# Designing a minibinder against a Listeria minor capsid protein

The target is a minor capsid protein from Listeria, or possibly one domain of it.

Target sequence: MVLFDDSWMDDVRIETIQNYIMSKPELCGVGADIEMVFNIFMDYCKSGYDPNAIPEKLRPYAKIDDENAKLYVRNCSLMVLGKINNMKHIEAGIPGFAWSDSGDIKVCSECKSRNGQMYLYSDPETVWPGVKEGCRCVALPIFEQDLILNNIRDHNKTN

The binder is an 87-residue miniprotein, starting from: DLDFFKNISFSDFKNSEELIEFIEEFAEEIEKTASPKIVKKNKKPEKKIIKMAARIDDDDDDELFFVFKLFKNLMESVKVELKIEKR

The predicted pose of the binder on its target:
């Protein structure tokens, strides 16, 4: 069994970054070098931690102001991390997660209402925290299925 | 151990100094309790995240949040790695 093969993580990065760049006119518009923008975002998502270095790197390849360059690379990398976090749980055989918000005023009302609720990865209706742009929430792995089932039962009784 | 891996939220940290202190405590606990493989894998990312946190402007809540999320992801990854090693 190849438990820690990370080739799927690169597939997640590629798909997420490509879709993100194409969603932002400042990154993919007229005159942009989309391949170079992708390479910069990919390198950042794999090994870079400092968004302050990104505006200079992007300047030859996209018409984007410095603050948006930093904002976009941070947002894209957080979306990638959120997807990988949930998929790591699934790859490890973890049955589900608890929704954990960031506890601050920027959490949207839908995400705040989910805080502390548990979800099964086996349920096709399960929504993943941290995968939409701007989502400040994270999936906390729950290793015991009975805890999840009890939480779901208790929540359904109050609703 | 249990308290150390307890869930943390962004709102638990007032500033970058509190976040750095927690990351350093996490790194110490991992060095004591985890296999050499896990310690080695996480040492470089831990140091990079601490460096980023140390550079945060006091007013930059978005940067503090970003660094918190990088650390949170690292911490949750370590929890999964420790669980896999125990089975």
């Amino acid at each position: 069994m190849v438990l820690f093969d990370d080739s799927w993580m690169d597939d997640v990065r590629i798909e997420t970054i490509q879709n993100y760049i194409m969603s932002k006119p400042e990154l993919c518009g007229v005159g942009a070098d989309i391949e170079m923008v992708f390479n910069i975002f990919m390198d950042y998502c794999k090994s870079g931690y400092d968004p302050n270095a990104i505006p200079e790197k992007l300047r030859p390849y996209a018409k984007i102001d410095d603050e948006n360059a930093k904002l976009y690379v941070r947002n894209c990398s957080l979306m990638v991390l959120g997807k990988i976090n949930n998929m790591k749980h699934i790859e490890a055989g973890i049955p589900g997660f608890a929704w954990s918000d960031s506890g601050d005023i920027k959490v949207c009302s839908e995400c705040k209402s989910r805080n502390g609720q548990m979800y099964l990865y086996s349920d096709p209706e399960t929504v993943w925290p941290g995968v939409k742009e701007g989502c400040r929430c994270v999936a906390l792995p729950i290793f015991e299925q009975d805890l999840i089932l009890n939480n779901i039962r208790d929540h359904n009784k109050t609703n | 151990d249990l308290d150390f891996f307890k869930n943390i939220s962004f709102s638990d940290f007032k500033n970058s100094e509190e976040l750095i202190e927690f990351i350093e405590e996490f790194a110490e606990e991992i060095e004591k309790t985890a296999s050499p493989k896990i310690v080695k894998k996480n040492k470089k990312p831990e140091k990079k995240i601490i460096k980023m946190a140390a550079r945060i402007d006091d007013d930059d809540d978005d940067e503090l949040f970003f660094v918190f999320k990088l650390f949170k992801n690292l911490m949750e990854s370590v929890k999964v790695e420790l669980k896999i090693e125990k089975r």

The site combines a helical face (target Y44, R74, L78, L81), strand residues (V138, L140, P141) and loops, including D101–K106. The binder meets it mainly with its third helix and an N-terminal loop. All structures and binding effects here are inferred by computation, not observed.

Changes always refer to the binder, and each round builds on the current lead, initially the starting design.

## 1. S9D, S11Y, P45M, K83S

With S9D, S11Y, P45M and K83S, the design comes out behind in the prediction. In the binder's loop, Y11 lies against target G103, D104 and I105 but lacks the backbone hydrogen bond that S11 makes with target S102. D9 also puts an acid near target D101. Either may cost something. Position 45 has no stable contact before or after, and S83 still reaches target F143. The changes are dropped.

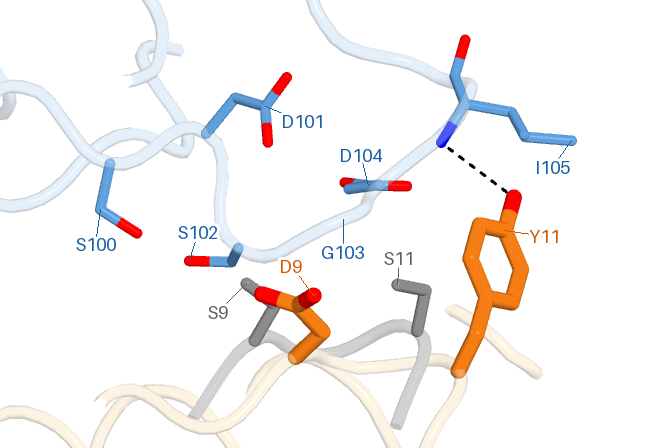
S11Y and S9D beside target S100–I105, with old side chains gray, new ones orange and target residues blue. Only one of the repeated predictions is pictured each time, with dashes for its possible hydrogen bonds; some don't hold up in repeat predictions, and the text doesn't count them.

## 2. K72F, E76K

K72F with E76K is predicted to be strongly deleterious and is discarded. In the lead, these third-helix residues rest on target V138 and L140. The variant cannot be placed reliably, so contacts cannot tell whether the aromatic ring or the charge reversal is responsible.

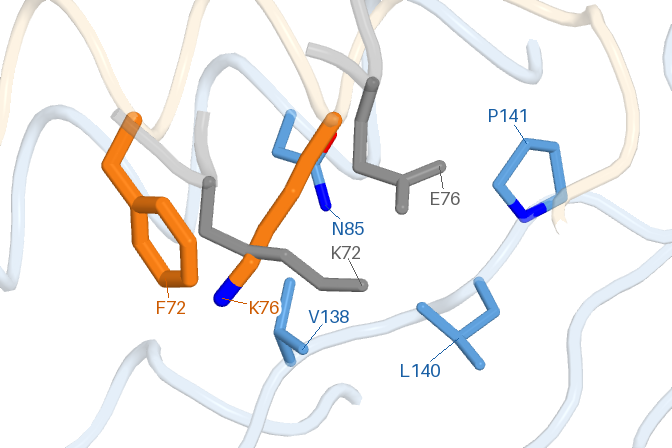
E76K and K72F laid onto the earlier design's pose, near target N85, V138, L140 and P141.

## 3. E63F, L70I

The third-helix pair E63F and L70I is predicted to be neutral. Position 63 trades a salt bridge with target R74 for nonpolar contact with target P51. I70 sits more firmly on target L81, while binder N73 loses it. These exchanges may cancel, and the lead stays.

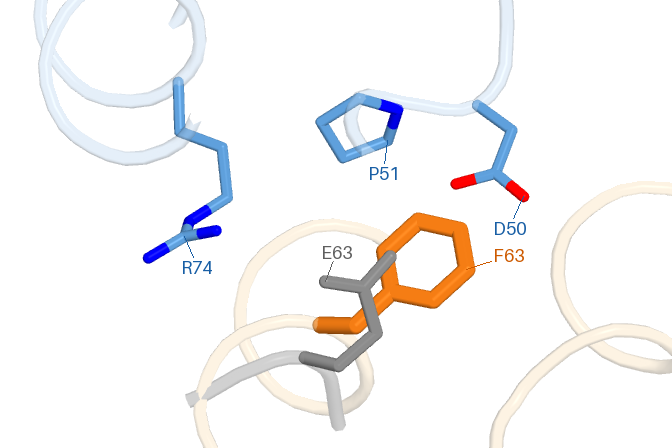
E63F with target D50, P51 and R74.

## 4. F66L, E76R

F66L and E76R give a much poorer predicted binder, which is set aside. The lead's F66, in the third helix, nestles among target Y44, R74 and L78, but the variant has no dependable binding mode. As in round 2, position 76 turns positive, making that reversal a suspect.

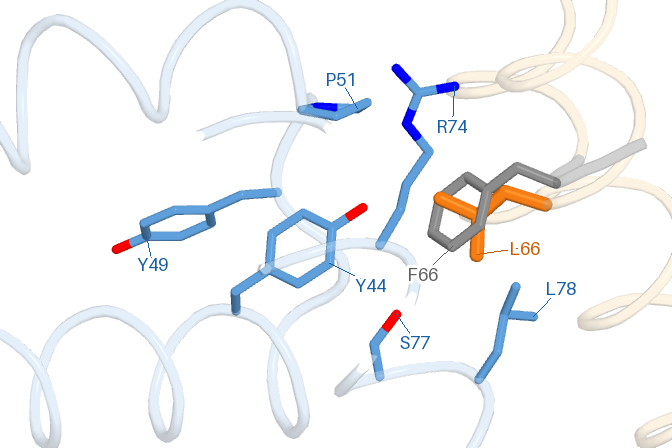
F66L with target Y44, Y49, P51, R74, S77 and L78.

## 5. I84V

I84V comes out ahead in the prediction and becomes the current lead. At the end of the third helix, isoleucine contacts target L3 and A92, whereas the shorter valine only grazes A92. Binder N73 also leaves target L81. The gain belongs to this one change, but the contacts do not explain it.

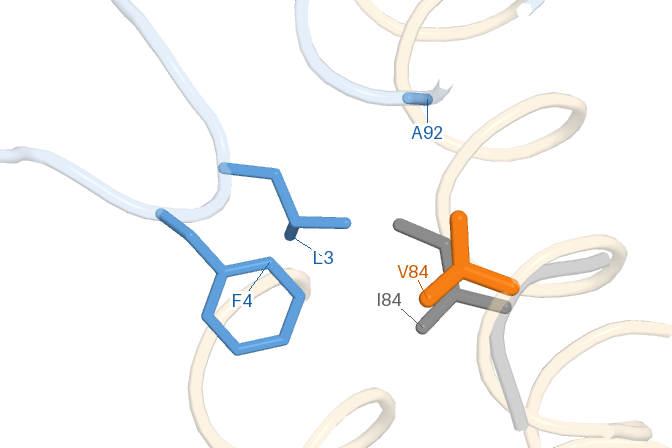
I84V with target L3, F4 and A92.

## 6. K69R, K83W

K69R and K83W together are expected to help, and both are carried forward. In mid-helix, R69 keeps lysine's contacts with target L78 and V138, while its hydrogen bond shifts from the backbone of target C137 to that of C135. Where K83 meets only target F143, W83 also covers A92 and I94. A broad ring suits that nonpolar patch, though the credit cannot be divided.

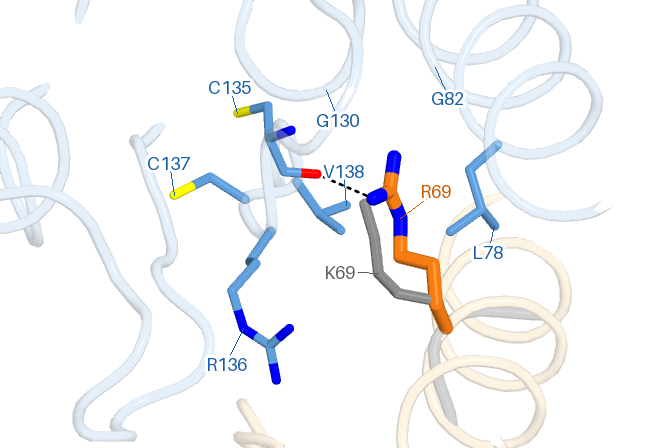
K69R with target L78, G82, G130 and C135–V138.

## 7. V80I

V80I alone leaves predicted binding about level and is not adopted. This third-helix side chain stays on target I94 but exchanges target F4 and P141 for K88 and H89. The extra carbon seems to relocate the packing without improving it.

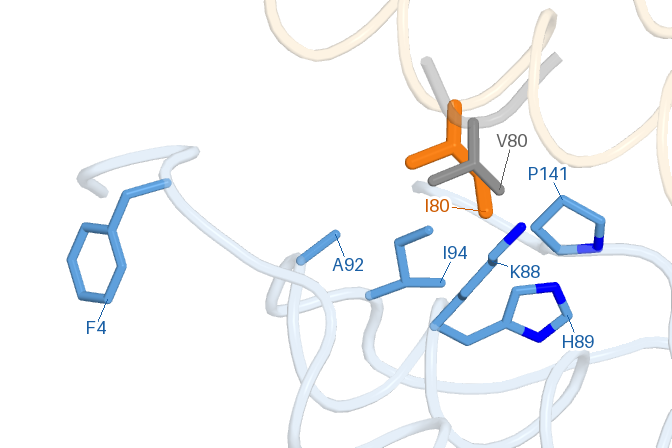
V80I with target F4, K88, H89, A92, I94 and P141.

## 8. S9T, R69L, W83A, V84I

Combining S9T, R69L, W83A and V84I is expected to hurt, so the lead stands. T9 loses serine's hydrogen bond to the target D101 backbone. L69 retains target L78, but loses V138 and cannot hydrogen-bond to C135. A83 uncovers target A92 and I94, and I84 reverses round 5. Any of these could contribute.

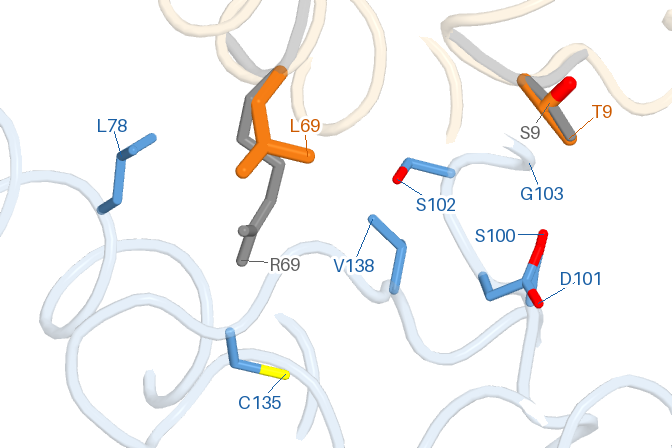
R69L and S9T with target L78, S100–G103, C135 and V138.

## 9. E63N, L70K

For E63N with L70K, the prediction is essentially unchanged, and neither is kept. N63 hydrogen-bonds to target R74 in place of N52 and touches P51. K70 lays its chain along target L81 and bonds to the backbone of target G48. Binder L2 and I38 lose nonpolar contacts, perhaps offsetting these additions.

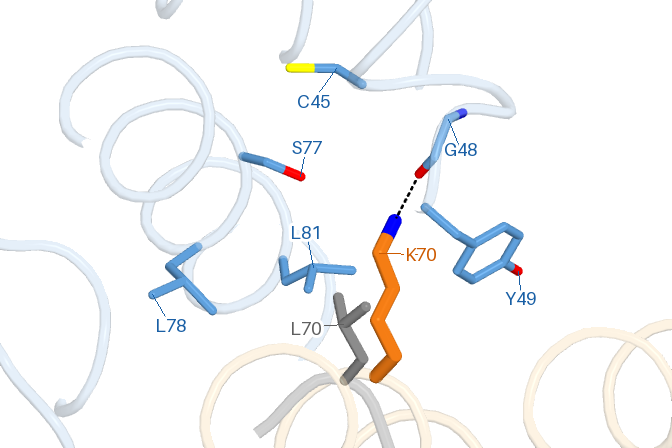
L70K with target C45, G48, Y49, S77, L78 and L81.

## 10. L2K, E63D, R69H, R87Q

The set L2K, E63D, R69H and R87Q is predicted to make little difference. At the binder's ends, K2 releases target F143 and Q87 loses a hydrogen bond to the target A92 backbone. H69 keeps target L78 and meets R136, without the C135 bond. D63 forms salt bridges with target K70 and R74, possibly compensating. The lead is retained.

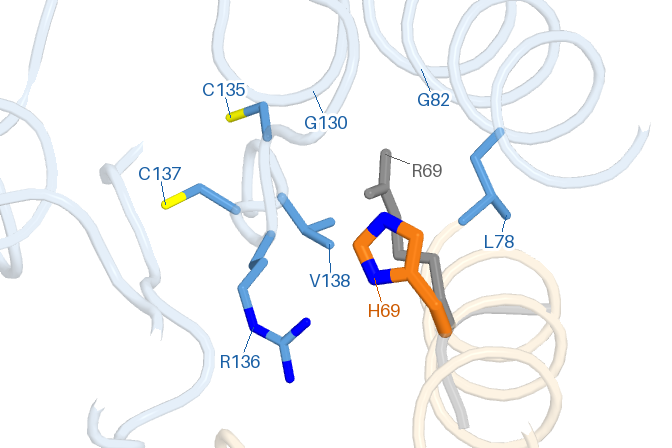
R69H with target L78, G82, G130 and C135–V138.

## 11. F10L, D61P, F65M, K72R

F10L, D61P, F65M and K72R come out level in the prediction and go no further. L10 keeps the backbone bond to target S102 but sheds phenylalanine's packing, and binder S11 loses its own bond there. P61 removes both a salt bridge with target K106 and a likely repulsion from target D104. M65 stays on target R136, while R72 adds hydrogen bonds to target S100 and S102. Gains and losses appear to balance.

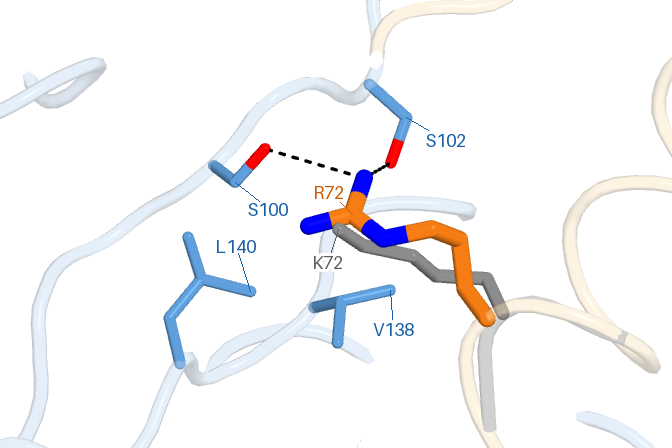
K72R with target S100, S102, V138 and L140.

## 12. F65L, R69K

F65L plus R69K makes a poorer predicted binder, and the lead holds. L65 still touches target R136. K69 keeps target L78 and gains R136, but loses V138 and the C135 bond. Binder S9 and S11 also lose their bonds to the target loop. Similar losses are tolerated in rounds 10 and 11, so the contacts explain this only partly.

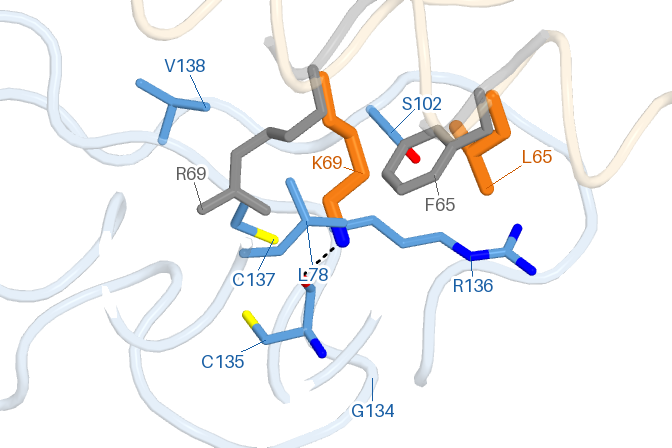
R69K and F65L with target L78, S102 and G134–V138.

## 13. D3E, S9K, F66L, V80I

D3E, S9K, F66L and V80I are jointly predicted to be beneficial, and all enter the current lead. K9 replaces a bond to the target D101 backbone with a salt bridge to its side chain, and hydrogen-bonds to target N115. L66 holds target Y44, R74 and L78, giving up P51. I80 contacts target H89 and I94, and position 3 remains without a stable partner.

With V80I neutral alone, K9's charge pairing is a plausible, unproven source of the gain. Leucine's acceptance at 66 also points to E76R as the problem in round 4.

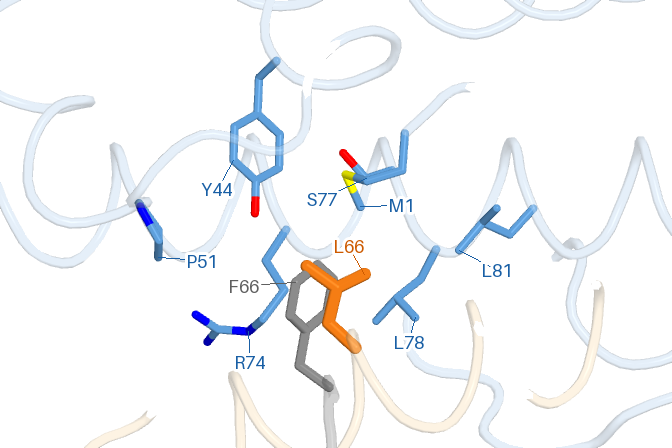
F66L with target M1, Y44, P51, R74, S77, L78 and L81.

## 14. N7M, K9F, E63A, R87N

N7M, K9F, E63A and R87N fall far behind in the prediction and are rejected. M7 keeps target L140 but loses the hydrogen bond to target S100. F9 rests on target S102 and G103, forfeiting the D101 and N115 interactions. A63 and N87 have no lasting contacts. Since positions 63 and 87 tolerate earlier changes, the loop's lost polar bonds are the likelier cause.

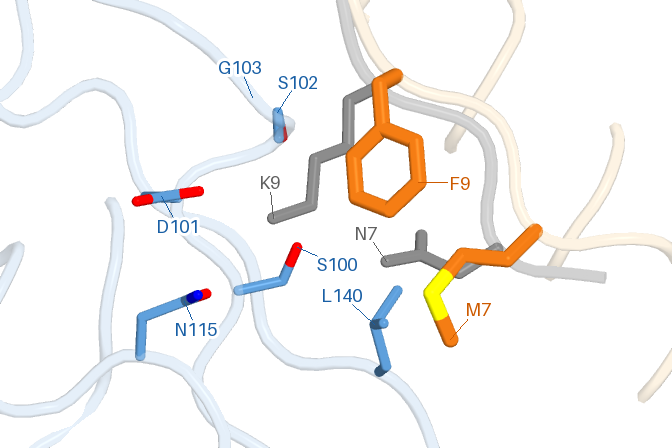
K9F and N7M with target S100–G103, N115 and L140.

## 15. K37R, D62E

K37R and D62E are expected neither to help nor to hurt, and are not retained. Position 37, in the second helix, stays clear of the target. E62 keeps the salt bridge with target K106 and switches another from target R74 to R136, suggesting that either acid suits this basic patch.

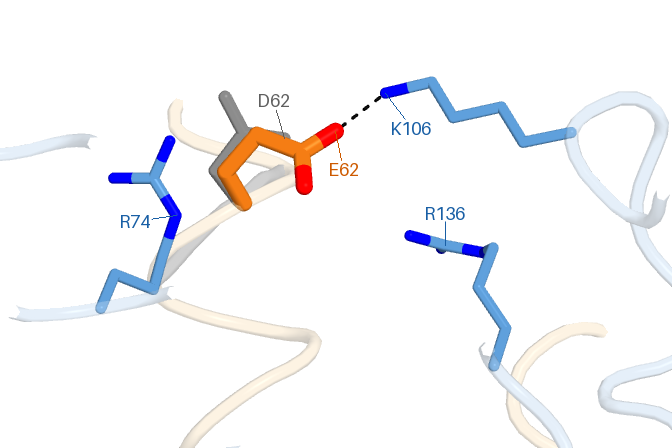
D62E with target R74, K106 and R136.

## What the target wants

The best design is the round 13 lead, a far better predicted binder than the start, with a confidently modelled interface. It carries D3E, S9K, F66L, K69R, V80I, K83W and I84V.

Final sequence: DLEFFKNIKFSDFKNSEELIEFIEEFAEEIEKTASPKIVKKNKKPEKKIIKMAARIDDDDDDELFLVFRLFKNLMESVKIELWVEKR

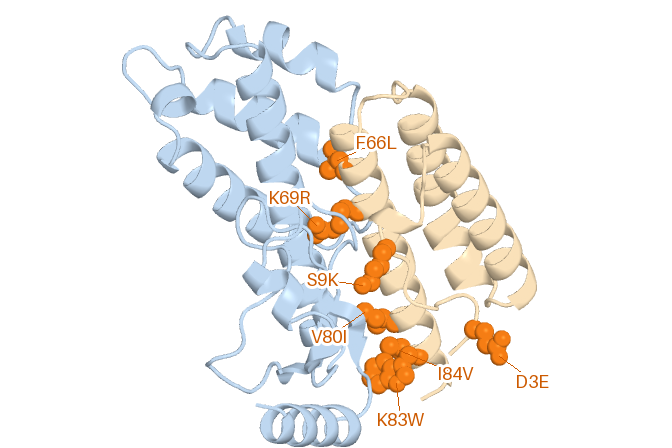
The final complex, with the target pale blue, the binder pale orange and side chains that differ from the start as orange spheres.

In the binder's loop, the predictions favor polar partners: N7 for target S100, K9 for target D101 and N115, and backbone pairing of positions 10 and 11 with target S102.

Along the third helix, they favor an acid at 62 facing target R74 and K106, leucine or phenylalanine at 66 against target Y44 and L78, and arginine at 69 over target L78. Toward its end, they favor valine or isoleucine at 80 on target I94, tryptophan at 83 across target I94 and F143, and valine over isoleucine at 84. Positions 63 and 70 appear permissive.

The predictions argue most strongly against a positive charge at 76 and against nonpolar replacements at 7 and 9, although these are only tested alongside other changes.